The starting design is a 68-residue helical minibinder that rests its second and third helices against lysozyme 2 of the oyster Crassostrea virginica.

Target sequence: SISDQCLRCICEVESGCRAIGCHWDVYSNSCGYFQIKQGYWTDCGSPGHSMESCADNYNCASGCVRSYMDHYIKYNGCADTCESYARMHNGGPNGCKSSHHHATDNYWRLVQAKGCS

Starting binder sequence: MEKTPEELLEEFERVRERMGEDLPSIFIKVVRILREALETGDEEDVEVFSRLLRERLELYAEIEAEAQ

A model of the two together, with the target as the first chain:
């Protein structure tokens, strides 16, 4: 499962690890500490009162990220590593697969630069 | 002295012009939000998204240097 350290690194990349609310991103809002979208929140079990309030509460948002990662890591064949989880956060459930590395490489390097391996 | 948000956006524009369709996707949301924050005067968002943009520009400069 995703470590607390890895969650902090992703949080730093997404928001500076702050509750920054929702920002429009192409066709939908990305919200909060981890800049999650509605579909992501649905995938993690729709915790909290709303996607917006959950995303801006670190405990709720990080729990959602853990649930999303635990769900997909069982089936996608990727190693249980921060690299896999960072690539999944950026590129979706299969973002950690070698076929998708070209699309998620820059994101993983941002997360890695925050001190994660 | 830290670069101003305007200087960071100018640096981004040089990257965008150089890369064209190959522009890394990590820039898109951060730049759009920073521009909107400057337009609306949202000082907190300007601070956050300027820092995020700076970090992305610094990383990308390192990536380009490694490819030389």
């Amino acid at each position: 499962s995703i470590s607390d350290q890895c969650l902090r690194c992703i949080c730093e990349v997404e928001s500076g690890c702050r509750a920054i609310g929702c920002h429009w991103d192409v066709y939908s809002n990305s919200c909060g500490y981890f800049q999650i979208k509605q579909g992501y929140w649905t995938d993690c079990g729709s915790p909290g009162h709303s996607m917006e309030s959950c995303a801006d509460n670190y405990n709720c948002a990080s729990g959602c990220v853990r649930s999303y990662m635990d769900h997909y890591i069982k089936y996608n064949g990727c190693a249980d590593t921060c690299e896999s989880y960072a690539r999944m956060h950026n590129g979706g459930p299969n973002g950690c697969k070698s076929s998708h590395h070209h699309a998620t490489d820059n994101y993983w390097r941002l997360v890695q630069a925050k001190g994660c391996s | 002295m830290e670069k101003t948000p305007e200087e960071l956006l100018e640096e981004f524009e040089r990257v965008r012009e150089r890369m064209g369709e190959d522009l890394p996707s990590i820039f898109i949301k951060v730049v759009r939000i920073l521009r909107e924050a400057l337009e609306t005067g949202d000082e907190e968002d300007v601070e956050v998204f300027s820092r995020l943009l700076r970090e992305r520009l610094e990383l990308y400069a390192e990536i380009e240097a490694e490819a030389q």

On binder helix 2, I26 leans against target N106 and L110, while K29 and R32 form salt bridges with target E14 and D25, respectively. On helix 3, R56 and L59 cover target L110, and E44, E55 and E66 pair with target R18, K114 and R109. Every structure and outcome here is predicted; none comes from measurement.

## Trial 1

Problem: Explain what the binder mutations R16K, L23M, I26V and E36K do to binding.

Solution: They are predicted to impair it. Only position 26 touches the target, and the shorter valine keeps target L110 but loses N106. That may contribute, though no mutation is isolated.

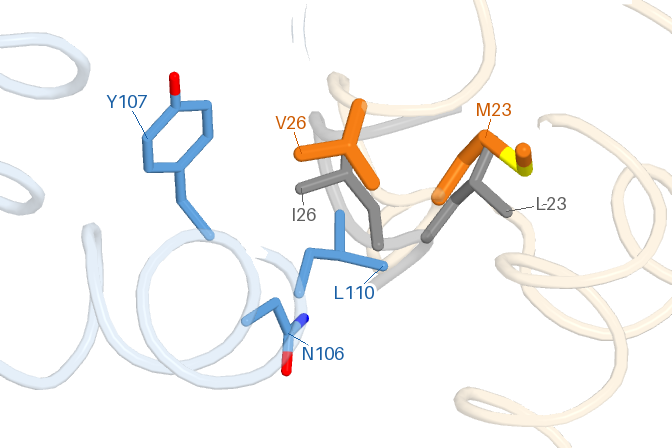
I26V and L23M near target N106, Y107 and L110, with old side chains gray, new ones orange and target residues blue. Here and below, any dashes link polar atoms that lie close in one sampled model; the text follows the consensus of the predictions, so the two can differ.

## Trial 2

Problem: Is complex formation favoured or disfavoured by I26V with E39A, both in helix 2?

Solution: Disfavoured, in the prediction. The original I26 meets target N106 and L110, whereas E39 lies off the interface. The mutant cannot be placed reliably, so its contacts offer no explanation.

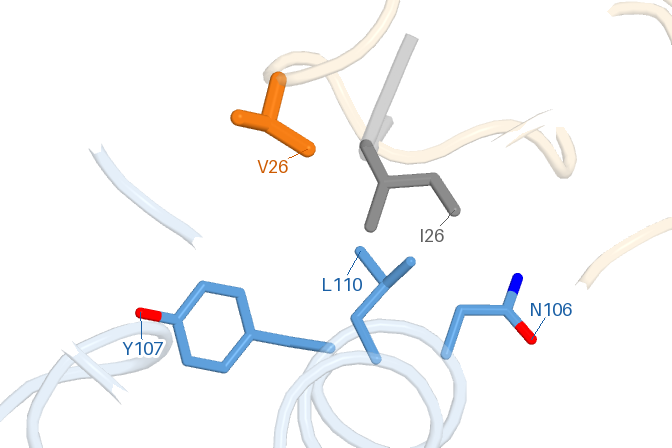
I26V with target N106, Y107 and L110.

## Trial 3

Problem: Rate P5A, L23F, I26V and I28P together as positive, negative or null for affinity.

Solution: Negative, as modelled. Binder V26 reaches target N106, Y107 and L110, but binder I63 and E66 release target R109. The other mutated positions make no lasting contact, though proline at 28 could strain helix 2.

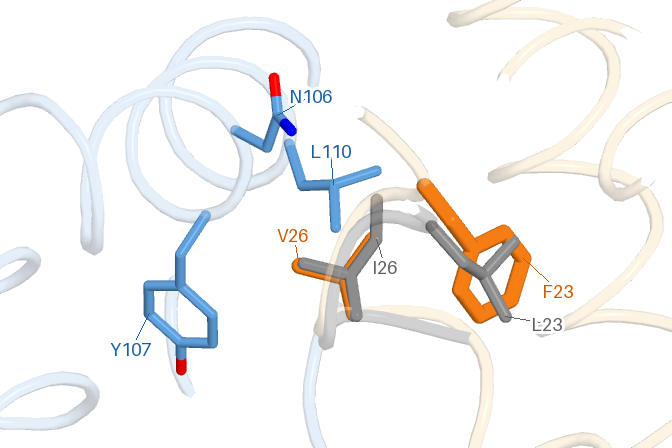
I26V and L23F with target N106, Y107 and L110.

## Trial 4

Problem: What does D22N, in helix 2, do to binding?

Solution: It leaves predicted binding about unchanged. The mutation removes a negative charge, but neither side chain holds a target contact. The starting design remains the best design so far.

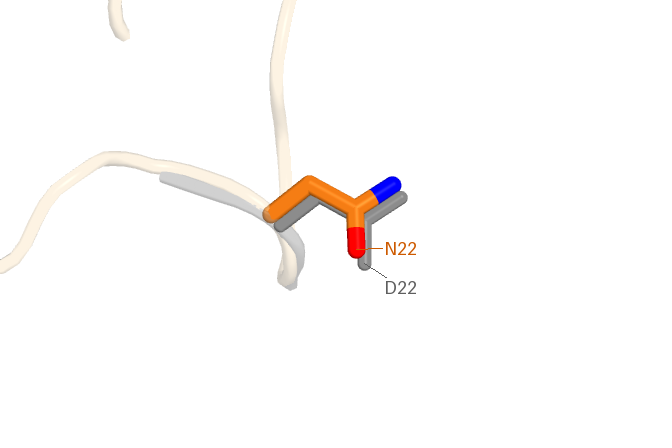
D22N, with no target residue near enough to draw.

## Trial 5

Problem: Do L23M and I26V favour or disfavour the complex?

Solution: They are predicted to disfavour it. Binder M23 stays off the interface, and V26 trades target N106 for Y107 while keeping L110. Contacts also appear elsewhere, so the setback has no clear explanation.

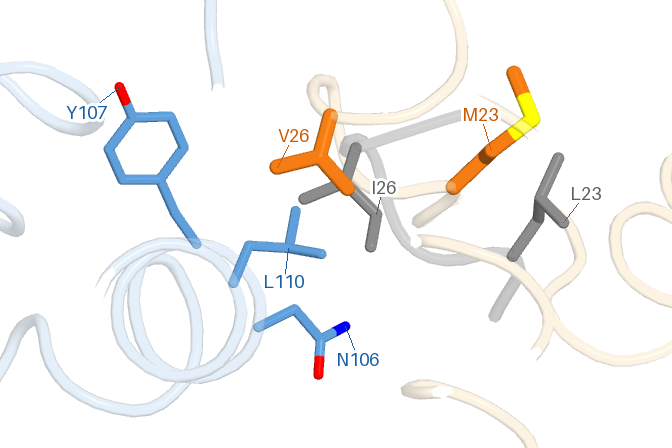
I26V and L23M beside target N106, Y107 and L110.

## Trial 6

Problem: Rate I63V, in helix 3, for affinity.

Solution: Slightly negative, by prediction. Valine is one carbon smaller but still meets target R109. Elsewhere, binder L52 leaves target S15 and other contacts form, giving no obvious cause.

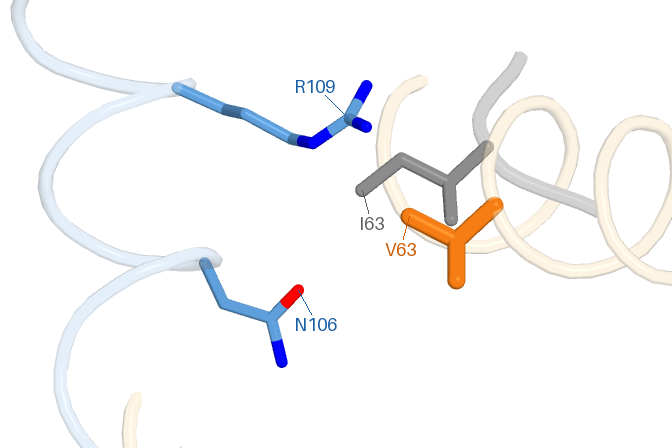
I63V with target N106 and R109.

## Trial 7

Problem: Explain what D22N, L23M, I26V and E39A, all in helix 2, do to binding.

Solution: They enhance predicted binding, and all four carry forward into the best design so far. Binder V26 adds target Y107 while retaining N106 and L110; the other three make no lasting contact. Elsewhere, binder E36 gains a hydrogen bond to target H23, and binder D45 a salt bridge to target R18. Each mutation has already appeared in a neutral or poorer variant, so the benefit seems to depend on the combination.

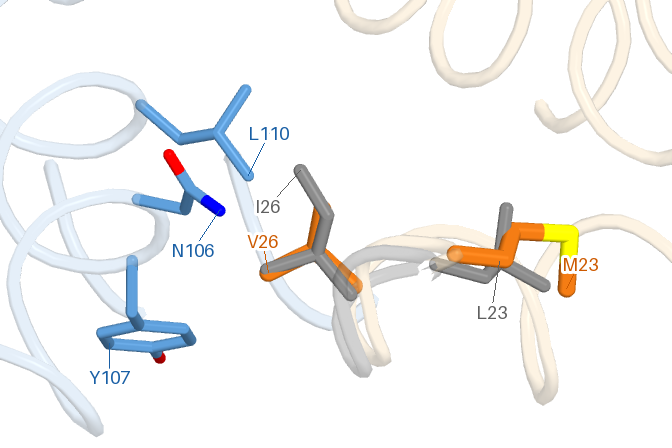
I26V and L23M alongside target N106, Y107 and L110.

## Trial 8

Problem: Is complex formation favoured or disfavoured by V26T, K29E, I33L and L52A?

Solution: Strongly disfavoured in the prediction, with no dependable placement of the binder. Beforehand, binder K29 pairs with target E14 and lies against target D25, so glutamate there plausibly meets repulsion. Threonine also brings a hydroxyl to the site beside target L110, I33L reshapes the partner of target H23, and L52A trims a marginal contact. The blame cannot be divided.

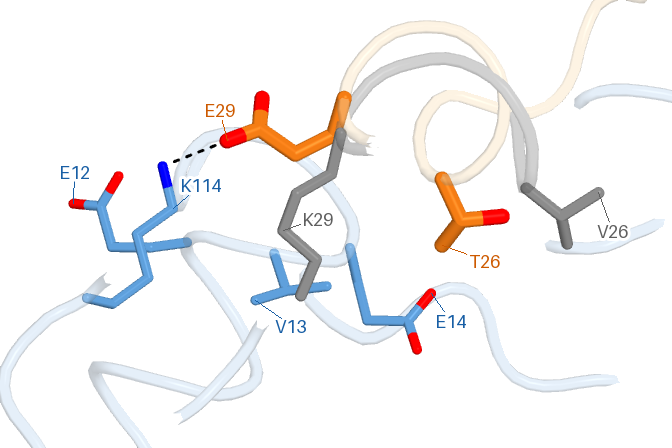
K29E and V26T with target E12, V13, E14 and K114, the old binder overlaid on the new pose.

## Trial 9

Problem: Rate R56F with E66D, both in helix 3, for affinity.

Solution: Slightly negative, as computed, and the binder sits differently. F56 touches target N106 and L110 but cannot supply arginine's hydrogen bond to the target V13 backbone. The shorter D66 loses the salt bridge to target R109. Either loss could matter.

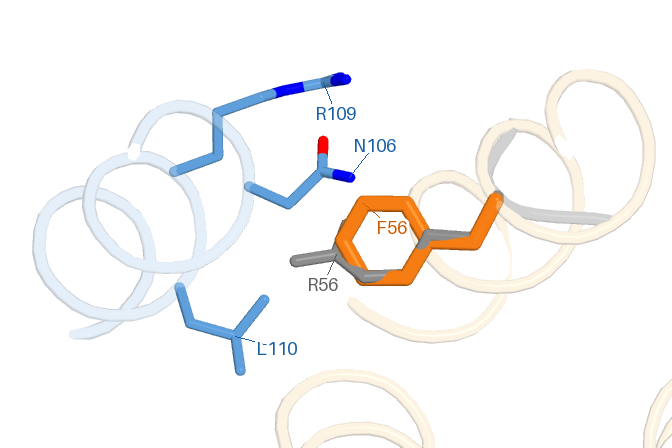
R56F with target N106, R109 and L110, the old binder overlaid on the new pose.

## Trial 10

Problem: What do P24L in helix 2 and S50A in helix 3 do to binding?

Solution: They greatly enhance predicted binding, and both join the best design so far. Binder P24 only grazes target N106, and neither new residue holds a contact. However, binder N22 now hydrogen-bonds to the target H102 backbone, and binder M23 and L59 settle against target N106. Leucine and alanine generally suit helices better than proline and serine, so the mutations may help position their neighbours.

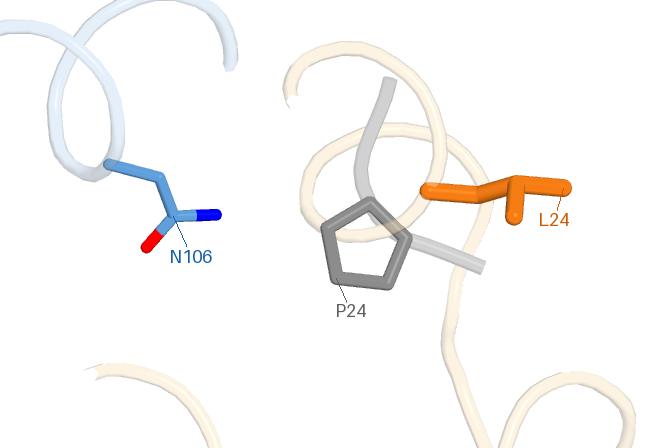
P24L with target N106.

## Trial 11

Problem: Does M23F favour or disfavour the complex?

Solution: It strongly disfavours the modelled complex. Phenylalanine still meets target N106, but binder K29, D45 and L59 lose target Q35, R18 and N106, respectively. The rigid ring may fit less easily than flexible methionine, disturbing the wider interface.

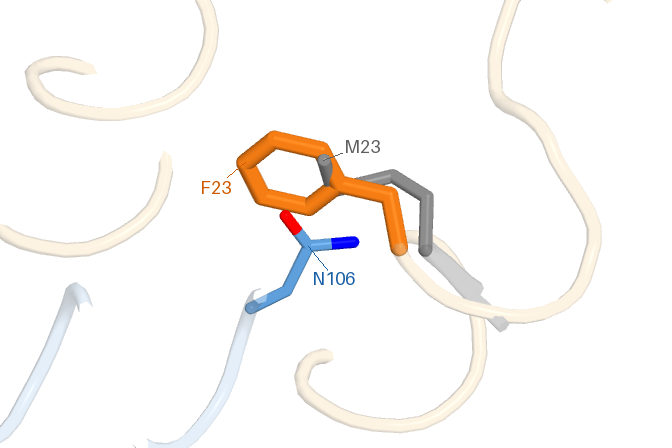
M23F with target N106.

## Trial 12

Problem: Rate N22S with D45Q as positive, negative or null for affinity.

Solution: Roughly null, by prediction, and neither is kept. Binder S22 preserves the hydrogen bond to the target H102 backbone and adds one to target N106, while Q45 gives up the salt bridge to target R18. Gains and losses may offset each other.

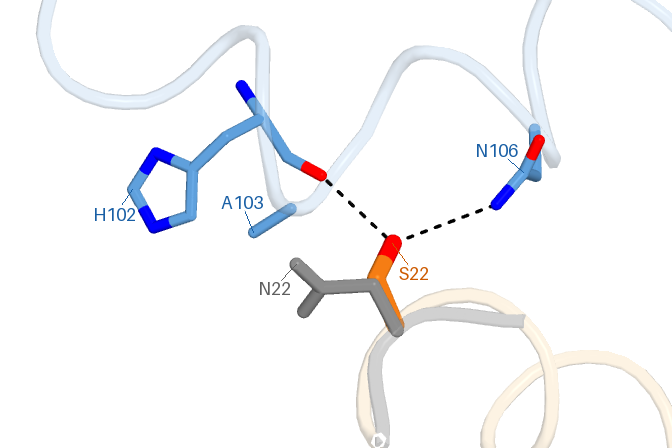
N22S with target H102, A103 and N106.

## Trial 13

Problem: Explain what R16K, N22G, D45H and R56H do to binding.

Solution: They are expected to impair it severely. Binder G22 loses the hydrogen bond to target H102, and H45 the salt bridge to target R18. Binder H56 retains target V13 and L110, and K16 stays off the interface. Binder V26 also slips from target N106 and L110. Several losses may add up, with no single mutation isolated.

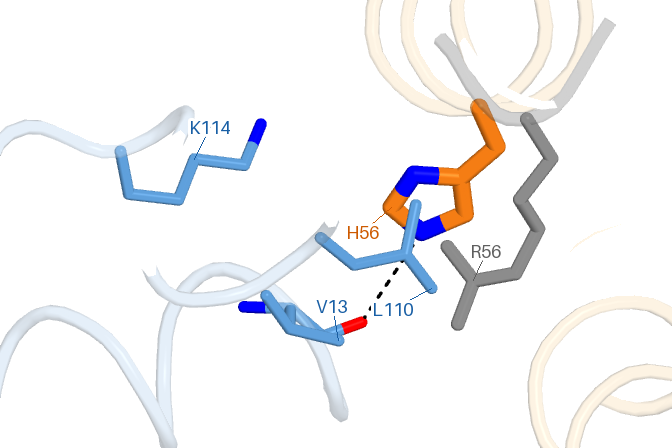
R56H with target V13, L110 and K114.

## Trial 14

Problem: Is complex formation favoured or disfavoured by I63V on the best design so far?

Solution: Favoured, in the prediction, and the mutation is kept. Binder I63 rests against target R109, whereas V63 only brushes target N106 and R109, so contacts do not explain the gain. The same mutation is slightly unfavourable in trial 6, which suggests its effect depends on the surrounding sequence.

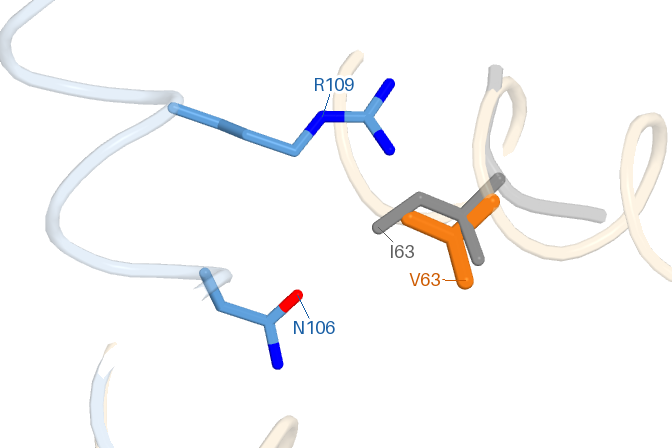
I63V beside target N106 and R109.

## Trial 15

Problem: Rate V26G for affinity.

Solution: Strongly negative, as modelled, so valine stays. Removing the side chain ends its contacts with target N106, Y107 and L110. Binder R32 and E36 also lose their hydrogen bonds to target W24 and H23. Glycine probably leaves a gap and may loosen helix 2.

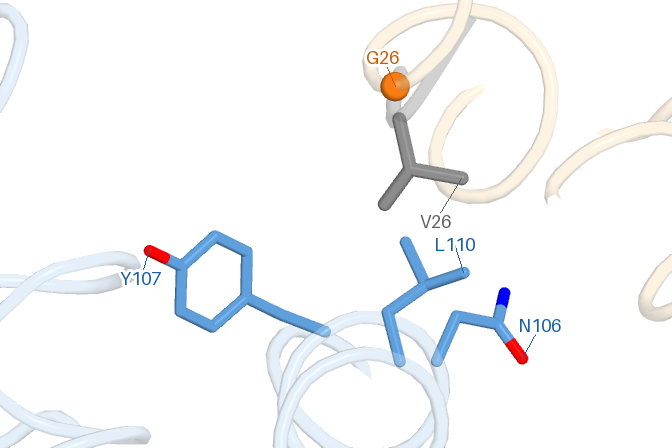
V26G with target N106, Y107 and L110.

## What the target wants

The overall best design comes from trial 14 and carries D22N, L23M, P24L, I26V, E39A, S50A and I63V. It is predicted to bind far better than the starting design, with a confidently modelled interface.

Final binder sequence: MEKTPEELLEEFERVRERMGENMLSVFIKVVRILREALATGDEEDVEVFARLLRERLELYAEVEAEAQ

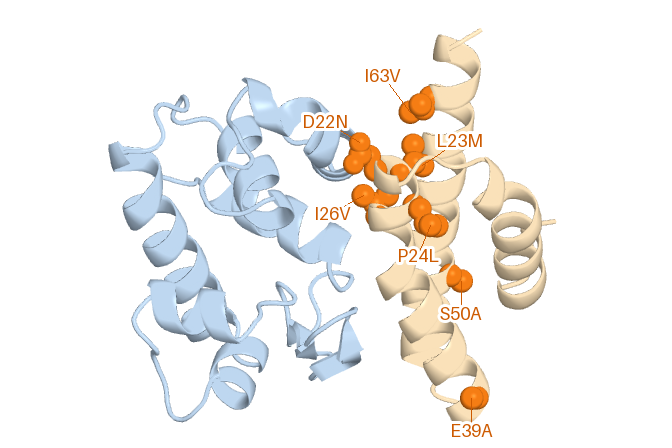
The final complex, with the target pale blue, the binder pale orange and side chains that differ from the start as orange spheres.

The predictions favour nonpolar cover over target N106, Y107 and L110, shared among binder V26, flexible M23 and L59. Beside this patch, a small polar residue at binder position 22, asparagine or serine, hydrogen-bonds to the target H102 backbone.

They also favour complementary charges: binder K29 against target E14 and D25, binder E44 and D45 against target R18, binder E55 against target K114, and binder E62 and E66 against target R109. None is tested alone, and D45 appears replaceable alongside N22S. Binder R32 and R56 add hydrogen bonds to the target backbone.

Away from direct contact, the predictions favour the helix-friendly binder pair L24 and A50. They argue against glycine at 26, phenylalanine at 23 and, less certainly, an acid at 29. Valine at 26 or 63 accompanies gains only in some sequences, so each is best judged together with the rest of the design.